Varying an antibody against a bacterial oxidative damage protection protein

The starting design was an antibody Fv that sat across loops and helices of a bacterial oxidative damage protection protein. All the structures and binding effects described here come from computation, and none was measured.

Target: MPEADPNRLVHCKKLDRELPGLAKPPFPTDLGKFVYENVSKEAWDLWLQESVRYINTYRVDLSSREGTEFMMKQLRIWLGLEEGEQAATAWTPPEE

Starting design: VH: EVTLKESGPALVKPTQTLTLTCTFSGFSLSTSFRGVGWIRQPPGKALEWLANIDYKDEKYYNPSLKNRLTISKDTSKNQVVLTMTNMDPVDTATYYCAREERGFADVWGQGTMVTVSS VL: DIQMTQSPSSLSASVGDRVTITCLASEDIKFMLAWYQQKPGKAPKLLIYAAGLLKSGVPSRFSGSGSGTDYTLTISSLQPEDFATYYCQQVRSTPYTFGGGTKVEIK

Modelled complex:
Amino acid sequence: MPEADPNRLVHCKKLDRELPGLAKPPFPTDLGKFVYENVSKEAWDLWLQESVRYINTYRVDLSSREGTEFMMKQLRIWLGLEEGEQAATAWTPPEE
Amino acid sequence: EVTLKESGPALVKPTQTLTLTCTFSGFSLSTSFRGVGWIRQPPGKALEWLANIDYKDEKYYNPSLKNRLTISKDTSKNQVVLTMTNMDPVDTATYYCAREERGFADVWGQGTMVTVSS
Amino acid sequence: DIQMTQSPSSLSASVGDRVTITCLASEDIKFMLAWYQQKPGKAPKLLIYAAGLLKSGVPSRFSGSGSGTDYTLTISSLQPEDFATYYCQQVRSTPYTFGGGTKVEIK
Repeated sequence: MPEADPNRLVHCKKLDRELPGLAKPPFPTDLGKFVYENVSKEAWDLWLQESVRYINTYRVDLSSREGTEFMMKQLRIWLGLEEGEQAATAWTPPEE
Repeated sequence: EVTLKESGPALVKPTQTLTLTCTFSGFSLSTSFRGVGWIRQPPGKALEWLANIDYKDEKYYNPSLKNRLTISKDTSKNQVVLTMTNMDPVDTATYYCAREERGFADVWGQGTMVTVSS
Repeated sequence: DIQMTQSPSSLSASVGDRVTITCLASEDIKFMLAWYQQKPGKAPKLLIYAAGLLKSGVPSRFSGSGSGTDYTLTISSLQPEDFATYYCQQVRSTPYTFGGGTKVEIK
């Protein structure tokens, strides 16, 4: 769970305000570096809440390539970097 | 399929006003963080960004063109219109419209060549 | 305005070579950088957005890197179809300025 750096303001692309950013990139990829530079801690916490809903709704396996790619796709759409519809997050019981 | 197509006159005389229309399909300008931008390229030269209009109807212009530009949209027709006043031979270029996602031009029209000559 | 200085203006290389093109921004652009490929007579095509994110359908031999003011496009193994002019563009603040372009010629 990335901590805030209250002394490092970013122009948050999600909330469109100058807000404290994360203390470090949330992951080492290019998307993680983009988040570090352009997404506030406040916005990141909103994404983390949304991401839990995706994990629960779709039974996402975060250890798999497919699960990680699904979550990164949803993040890119949520940030407005990529065209697409956010996946539905209504809870659906698994068949198994 | 997402497409954009530029239309307008191929030849304009100096001092005249150029009006270009970008007709697009396969997407909506109401989508958050989306815009349509205009870019030009003089023959054999680099790309030059001109203006855009976004989903909030906010408009941004290249200040190097000294208020010669006006951009507007008509969402009922899926069109974006650029007007450029006081044309000069140096404005001879291919003019492109493009869809912008957070400013990144991910789909381009084919371009239309505009020649400014007496 | 943010100035983009792209280098080299042209280069010549053999098929299979590693090619590197650089863009220098006049101020920190926060990863808000695109790379485009343009072939003669065609519209530009987006290759890379947000400095290092590969557009869908773009071959993996293309990669972007950099931070702050210094950004790089790399073609790991040049192919004959990569003959084109490449442009960077910052989208940190309007006007969204382009670099001057790099013409890549295949020997």

Numbering is sequential along each chain. Antibody residues carry a VH or VL label, and all others belong to the target. VH covered the target's L79 to E83 stretch and nearby K13, with VH R34 and VH R99 forming salt bridges to E83. VL lay along the helix running from D30 to N38 and also reached L81. Each candidate was compared with the parent, meaning the best design up to that point.

The first candidate was VL K30N/F31D. The lysine had formed a salt bridge with E37, and the phenylalanine had rested against K33 and E37. The calculation strongly disfavored the pair and gave no reliable binding pose. Removing a positive charge and adding a negative one beside E37 may have turned attraction into repulsion.

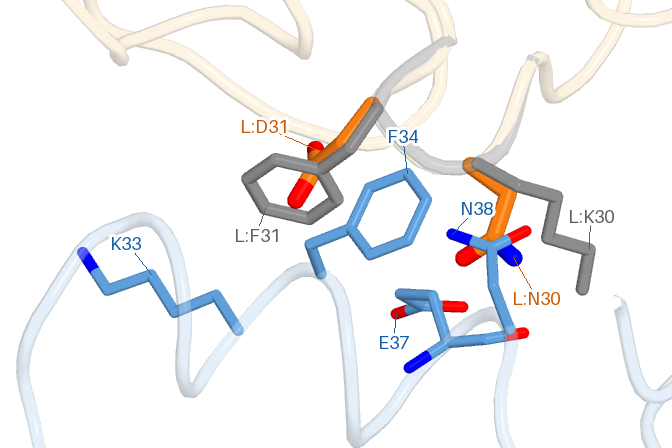
VL K30N/F31D laid onto the parent's pose near K33, E37 and N38, with old side chains gray, new ones orange and target residues blue. Throughout, dashed lines are the polar contacts of just the one model drawn; only those that persist from model to model count as bonds in the text.

Next came VH F33T with VL L53Y, replacing a ring that touched G80 and a leucine that touched D30 and L31. The predicted effect was large and negative. The antibody could not be placed with confidence, so contacts could not reveal which change mattered.

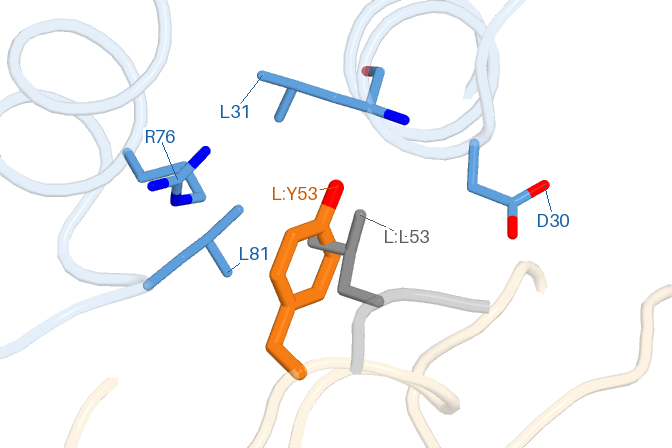
VL L53Y near target D30, L31, R76 and L81.

VH F33L, tried alone, exchanged the ring at G80 for a branched side chain. It was predicted to weaken binding greatly, and the pose was uncertain. Since leucine is also hydrophobic, the ring's size or flat shape probably mattered.

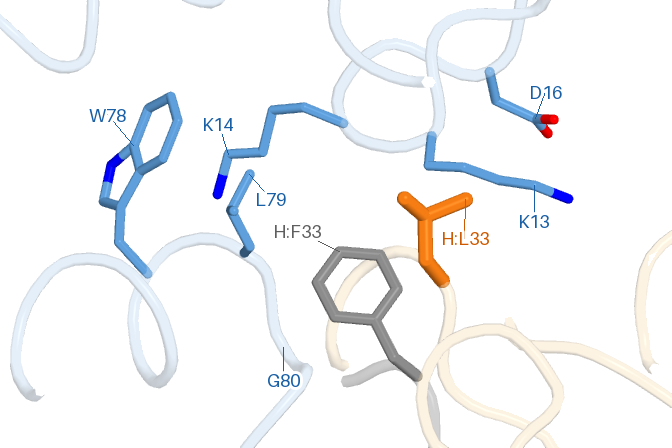
VH F33L near target K14, L79 and G80.

VL K30S/M32Y altered the lysine paired with E37 and a methionine lying against K13 and F34. This candidate was heavily disfavored, with no dependable pose. The lost charge or the bulk of tyrosine could have been responsible.

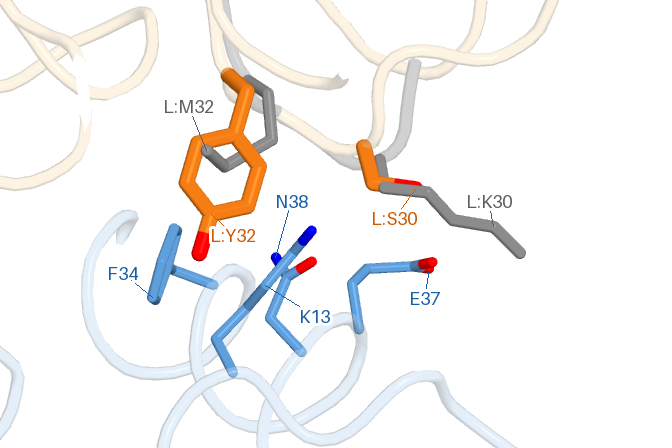
VL K30S/M32Y with target K13, F34, E37 and N38.

VH R34S/R102K replaced two arginines. The first had paired with E83, while the second had hydrogen bonded to the backbone of K13 and L79 and touched G80 and L81. Predicted binding fell sharply, and no convincing pose emerged. Serine cannot form the salt bridge, a plausible cost, though the changes were not separated.

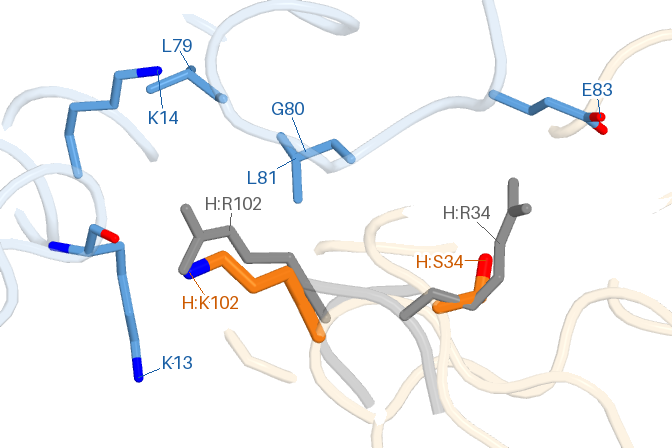
VH R34S/R102K laid onto the parent's pose near target K13, L79 and E83.

VH E101L/R102T changed that same backbone-binding arginine and its neighbor, a glutamate that only grazed G80 through E83. The calculation strongly favored this candidate, which became the parent. The leucine settled against E82 and E83, and the threonine hydrogen bonded to the G80 backbone and touched L81. Elsewhere, VH K56 gained a salt bridge to D16 and VL R92 no longer sat close to K13, although VH E58 came near the like-charged D16. Removing an acid beside glutamates and a base beside K13 may have eased repulsion, but neither change can be credited alone.

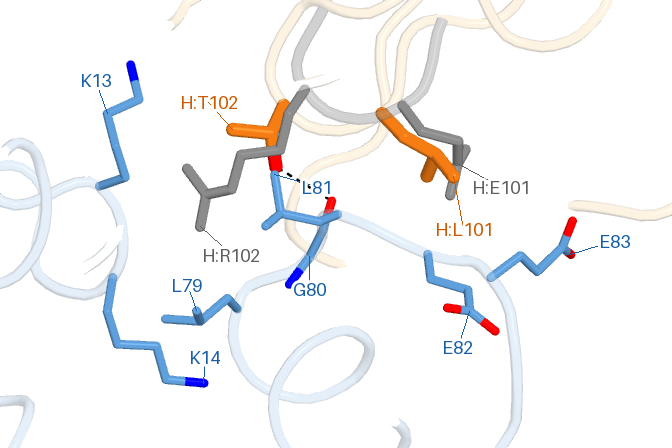
VH E101L/R102T with target K13 and L79 through E83.

In the new parent, VH F33 touched K14, L79 and G80. Changing it through VH F33I was predicted to weaken binding. Isoleucine kept only the G80 contact, suggesting that it could not span the patch the ring had covered.

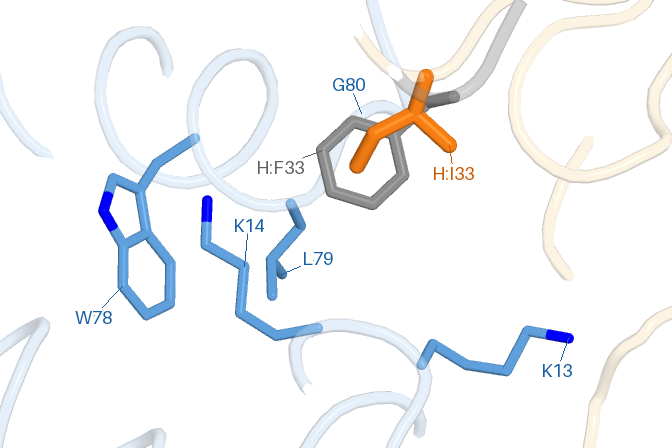
VH F33I beside target K14, L79 and G80.

VL M32W enlarged the methionine that now lay against F34 and N38. The prediction hardly moved, and the parent stayed. Tryptophan added contacts with K13 and L81 and a hydrogen bond to N38, while VH F33 lost touch with K14. The gains and losses may have canceled.

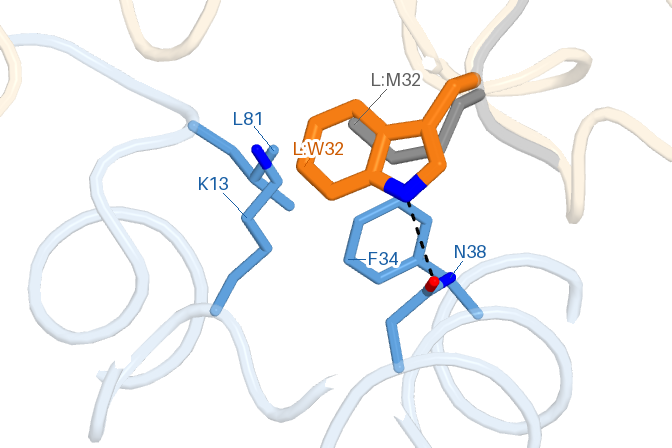
VL M32W among target K13, F34, N38 and L81.

VH F104Q with VL M32L replaced a ring touching L81 and the same methionine. The predicted effect was neutral, and neither change was kept. Glutamine only brushed L81, leucine retained F34, and VL Y49 gained a hydrogen bond to R76. Both positions appeared fairly tolerant.

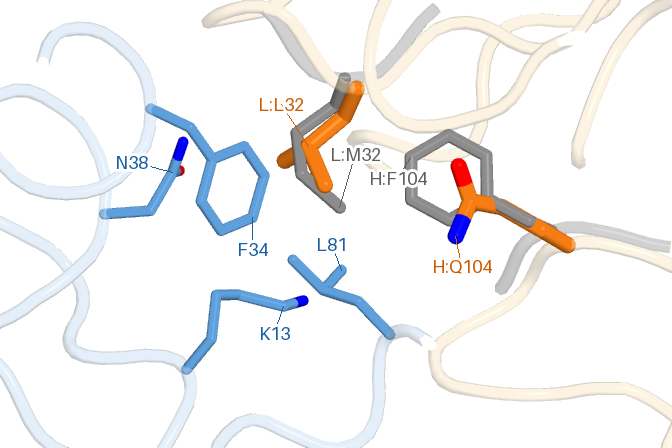
VH F104Q and VL M32L near target F34, N38 and L81.

VL Y49L changed a framework tyrosine that leaned on L81. It was favored by the calculation and carried forward. Leucine kept the L81 contact, while VH L101 gained a contact with G80 and VH T102 lost one with L81. A compact hydrophobic side chain may have let this target loop sit more comfortably.

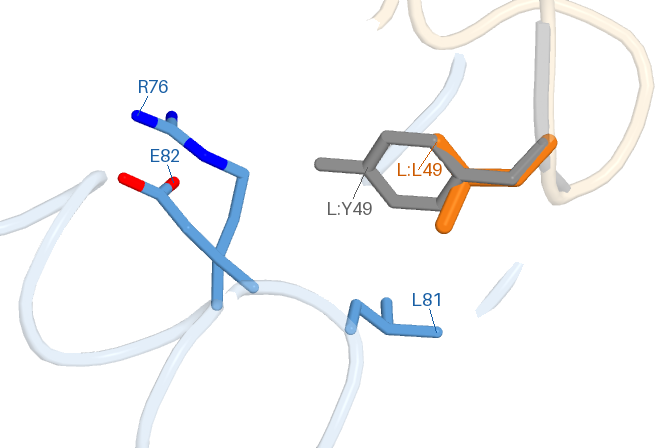
VL Y49L near target R76, L81 and E82.

VH F33L/F104W altered the ring covering K14, L79 and G80, along with one that by now only skimmed L81. The predicted effect was strongly negative. Tryptophan reached L81, but leucine held only L79, and VH D106 came near the like-charged E83. Given its earlier result alone, VH F33L was the likelier cause.

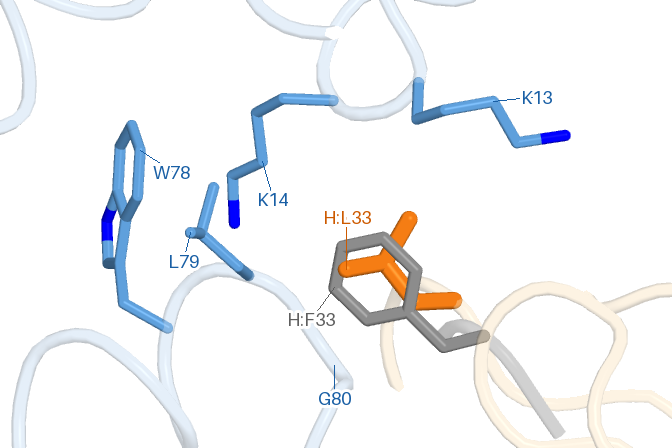
VH F33L with target K13, K14, L79 and G80.

VL L53A shortened the leucine resting on the target's D30 and L31. This single change was predicted to weaken binding substantially. Alanine made no lasting contact, probably because it was too short to reach that end of the helix.

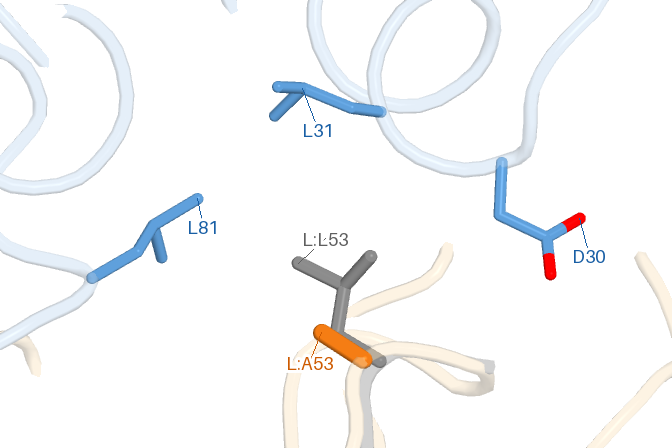
VL L53A near target D30, L31 and L81.

VH R34T/L101S replaced the arginine paired with E83 and the leucine lying along G80, E82 and E83. The calculation disfavored it by a wide margin. Threonine had no stable contact, while serine hydrogen bonded to the G80 backbone. That bond apparently could not make up for the lost salt bridge and packing.

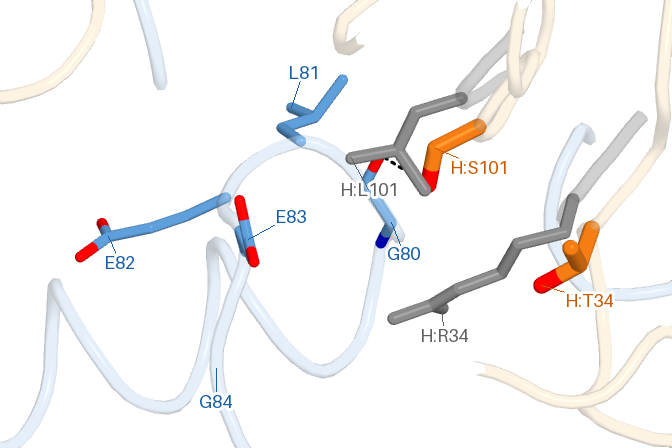
VH R34T/L101S along target G80 through G84.

VH S32R with VL F31L changed a serine without any regular target contact and the ring against K33 and E37. The pair was predicted to strengthen binding and became the parent. Arginine lay against K14 and hydrogen bonded to its backbone, despite their like charges. Leucine preserved the ring's contacts, although VL K30 lost its salt bridge to E37. The new hold on K14 may explain the gain, but neither change was tested alone.

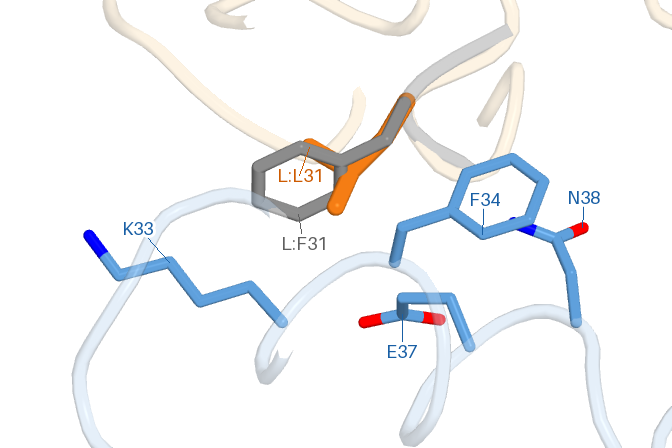
VL F31L beside target K33, F34, E37 and N38.

VH F33S with VL L53V shrank the ring over K14, L79 and G80 and the leucine on D30 and L31. The predicted effect was negative. Both replacements made only glancing contact, and VH R32 stopped resting against K14. As in earlier candidates, the shorter side chains seemed to lack the necessary reach.

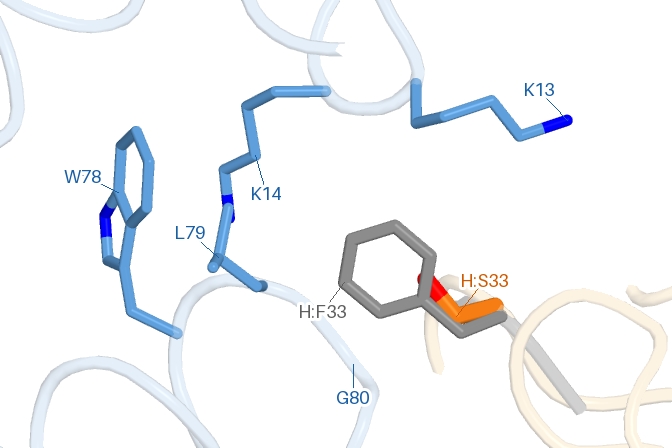
VH F33S near target K14, L79 and G80.

VH L101R/T102Q replaced the leucine touching G80 and E82 and the threonine bonded to the G80 backbone. Predicted binding was about the same, so the parent was retained. Arginine formed a salt bridge with E83 and bonded to the backbone of G80 and L81, while glutamine bonded to that of K13 and L79. The cost of burying polar groups, or the approach of VH D106 to E83, may have offset these additions.

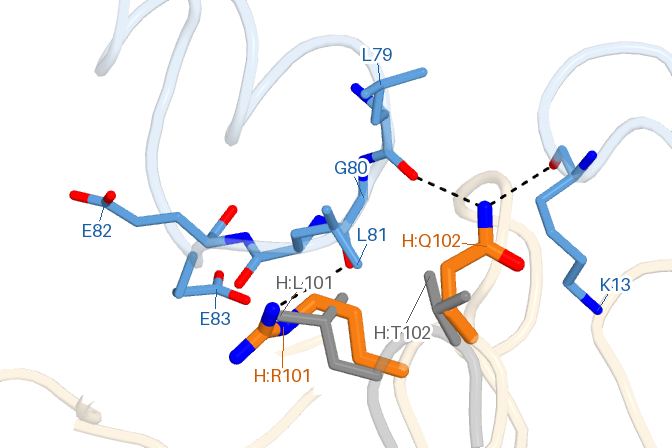
VH L101R/T102Q with target K13 and L79 through E83.

VH R32Y with VL L49W put aromatic rings in place of the arginine on K14 and the leucine on L81. The calculation strongly disfavored the combination. Tyrosine found no consistent partner, whereas tryptophan touched L81 and E82 and hydrogen bonded to the L81 backbone. VH D106 again approached E83. Losing the hold on K14, crowding the loop, or both could account for the result.

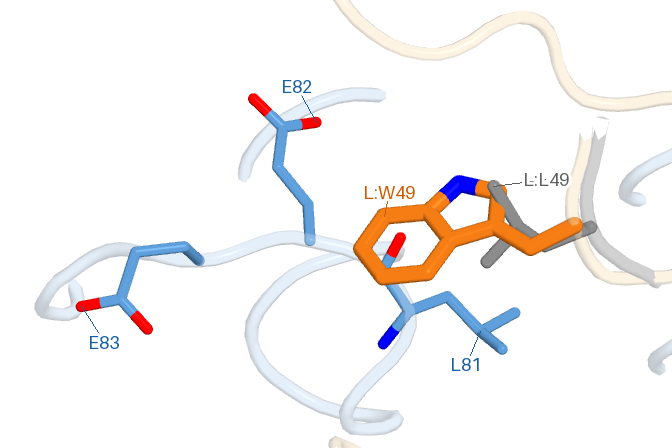
VL L49W against target L81, E82 and E83.

VH S30G/R99K changed a serine with no persistent contact and an arginine paired with E83. The calculation showed no real preference, and the parent stood. Glycine remained unengaged and lysine kept the salt bridge, suggesting that either positive side chain could serve there.

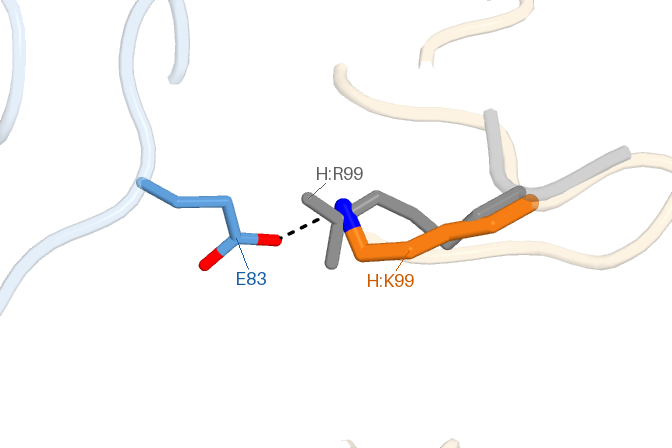
VH R99K beside target E83.

The best design overall carried VH S32R/E101L/R102T and VL F31L/Y49L. It had a confidently modelled interface and was strongly favored over the start.

Final design: VH: EVTLKESGPALVKPTQTLTLTCTFSGFSLSTRFRGVGWIRQPPGKALEWLANIDYKDEKYYNPSLKNRLTISKDTSKNQVVLTMTNMDPVDTATYYCARELTGFADVWGQGTMVTVSS VL: DIQMTQSPSSLSASVGDRVTITCLASEDIKLMLAWYQQKPGKAPKLLILAAGLLKSGVPSRFSGSGSGTDYTLTISSLQPEDFATYYCQQVRSTPYTFGGGTKVEIK

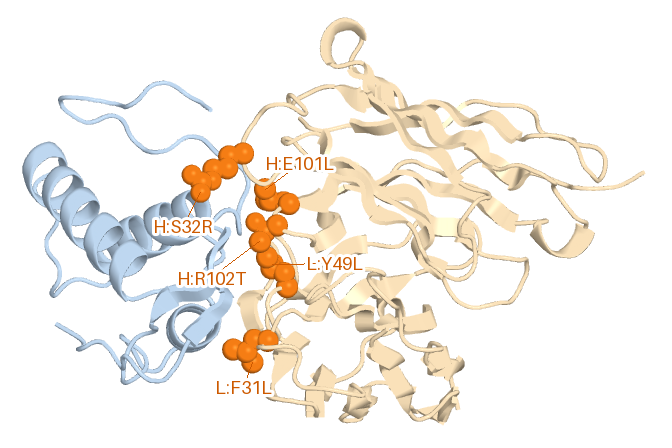
The final complex, with the target pale blue, the antibody pale orange and the side chains changed from the start as orange spheres.

For this target, the predictions favor a binder that holds both the L79 to E83 stretch and the D30 to N38 helix. The clearest preferences, each backed by a single change, are phenylalanine at VH 33 across K14, L79 and G80, leucine at VL 53 against D30 and L31, and leucine over tyrosine at VL 49 beside L81. Paired changes suggest keeping positive residues at VH 34 and VH 99 facing E83, and arginine at VH 32 reaching the K14 backbone. At VH 101 and VH 102, leucine with threonine was preferred to the original glutamate with arginine, and arginine with glutamine did about as well.

VL 32 and VH 104 appear more flexible. The predictions argue against shrinking VH 33 or VL 53 and, less directly, against placing acids near E37, E82 and E83 or a bulky ring at VL 49. Extra hydrogen bonds and contacts did not by themselves improve predicted binding.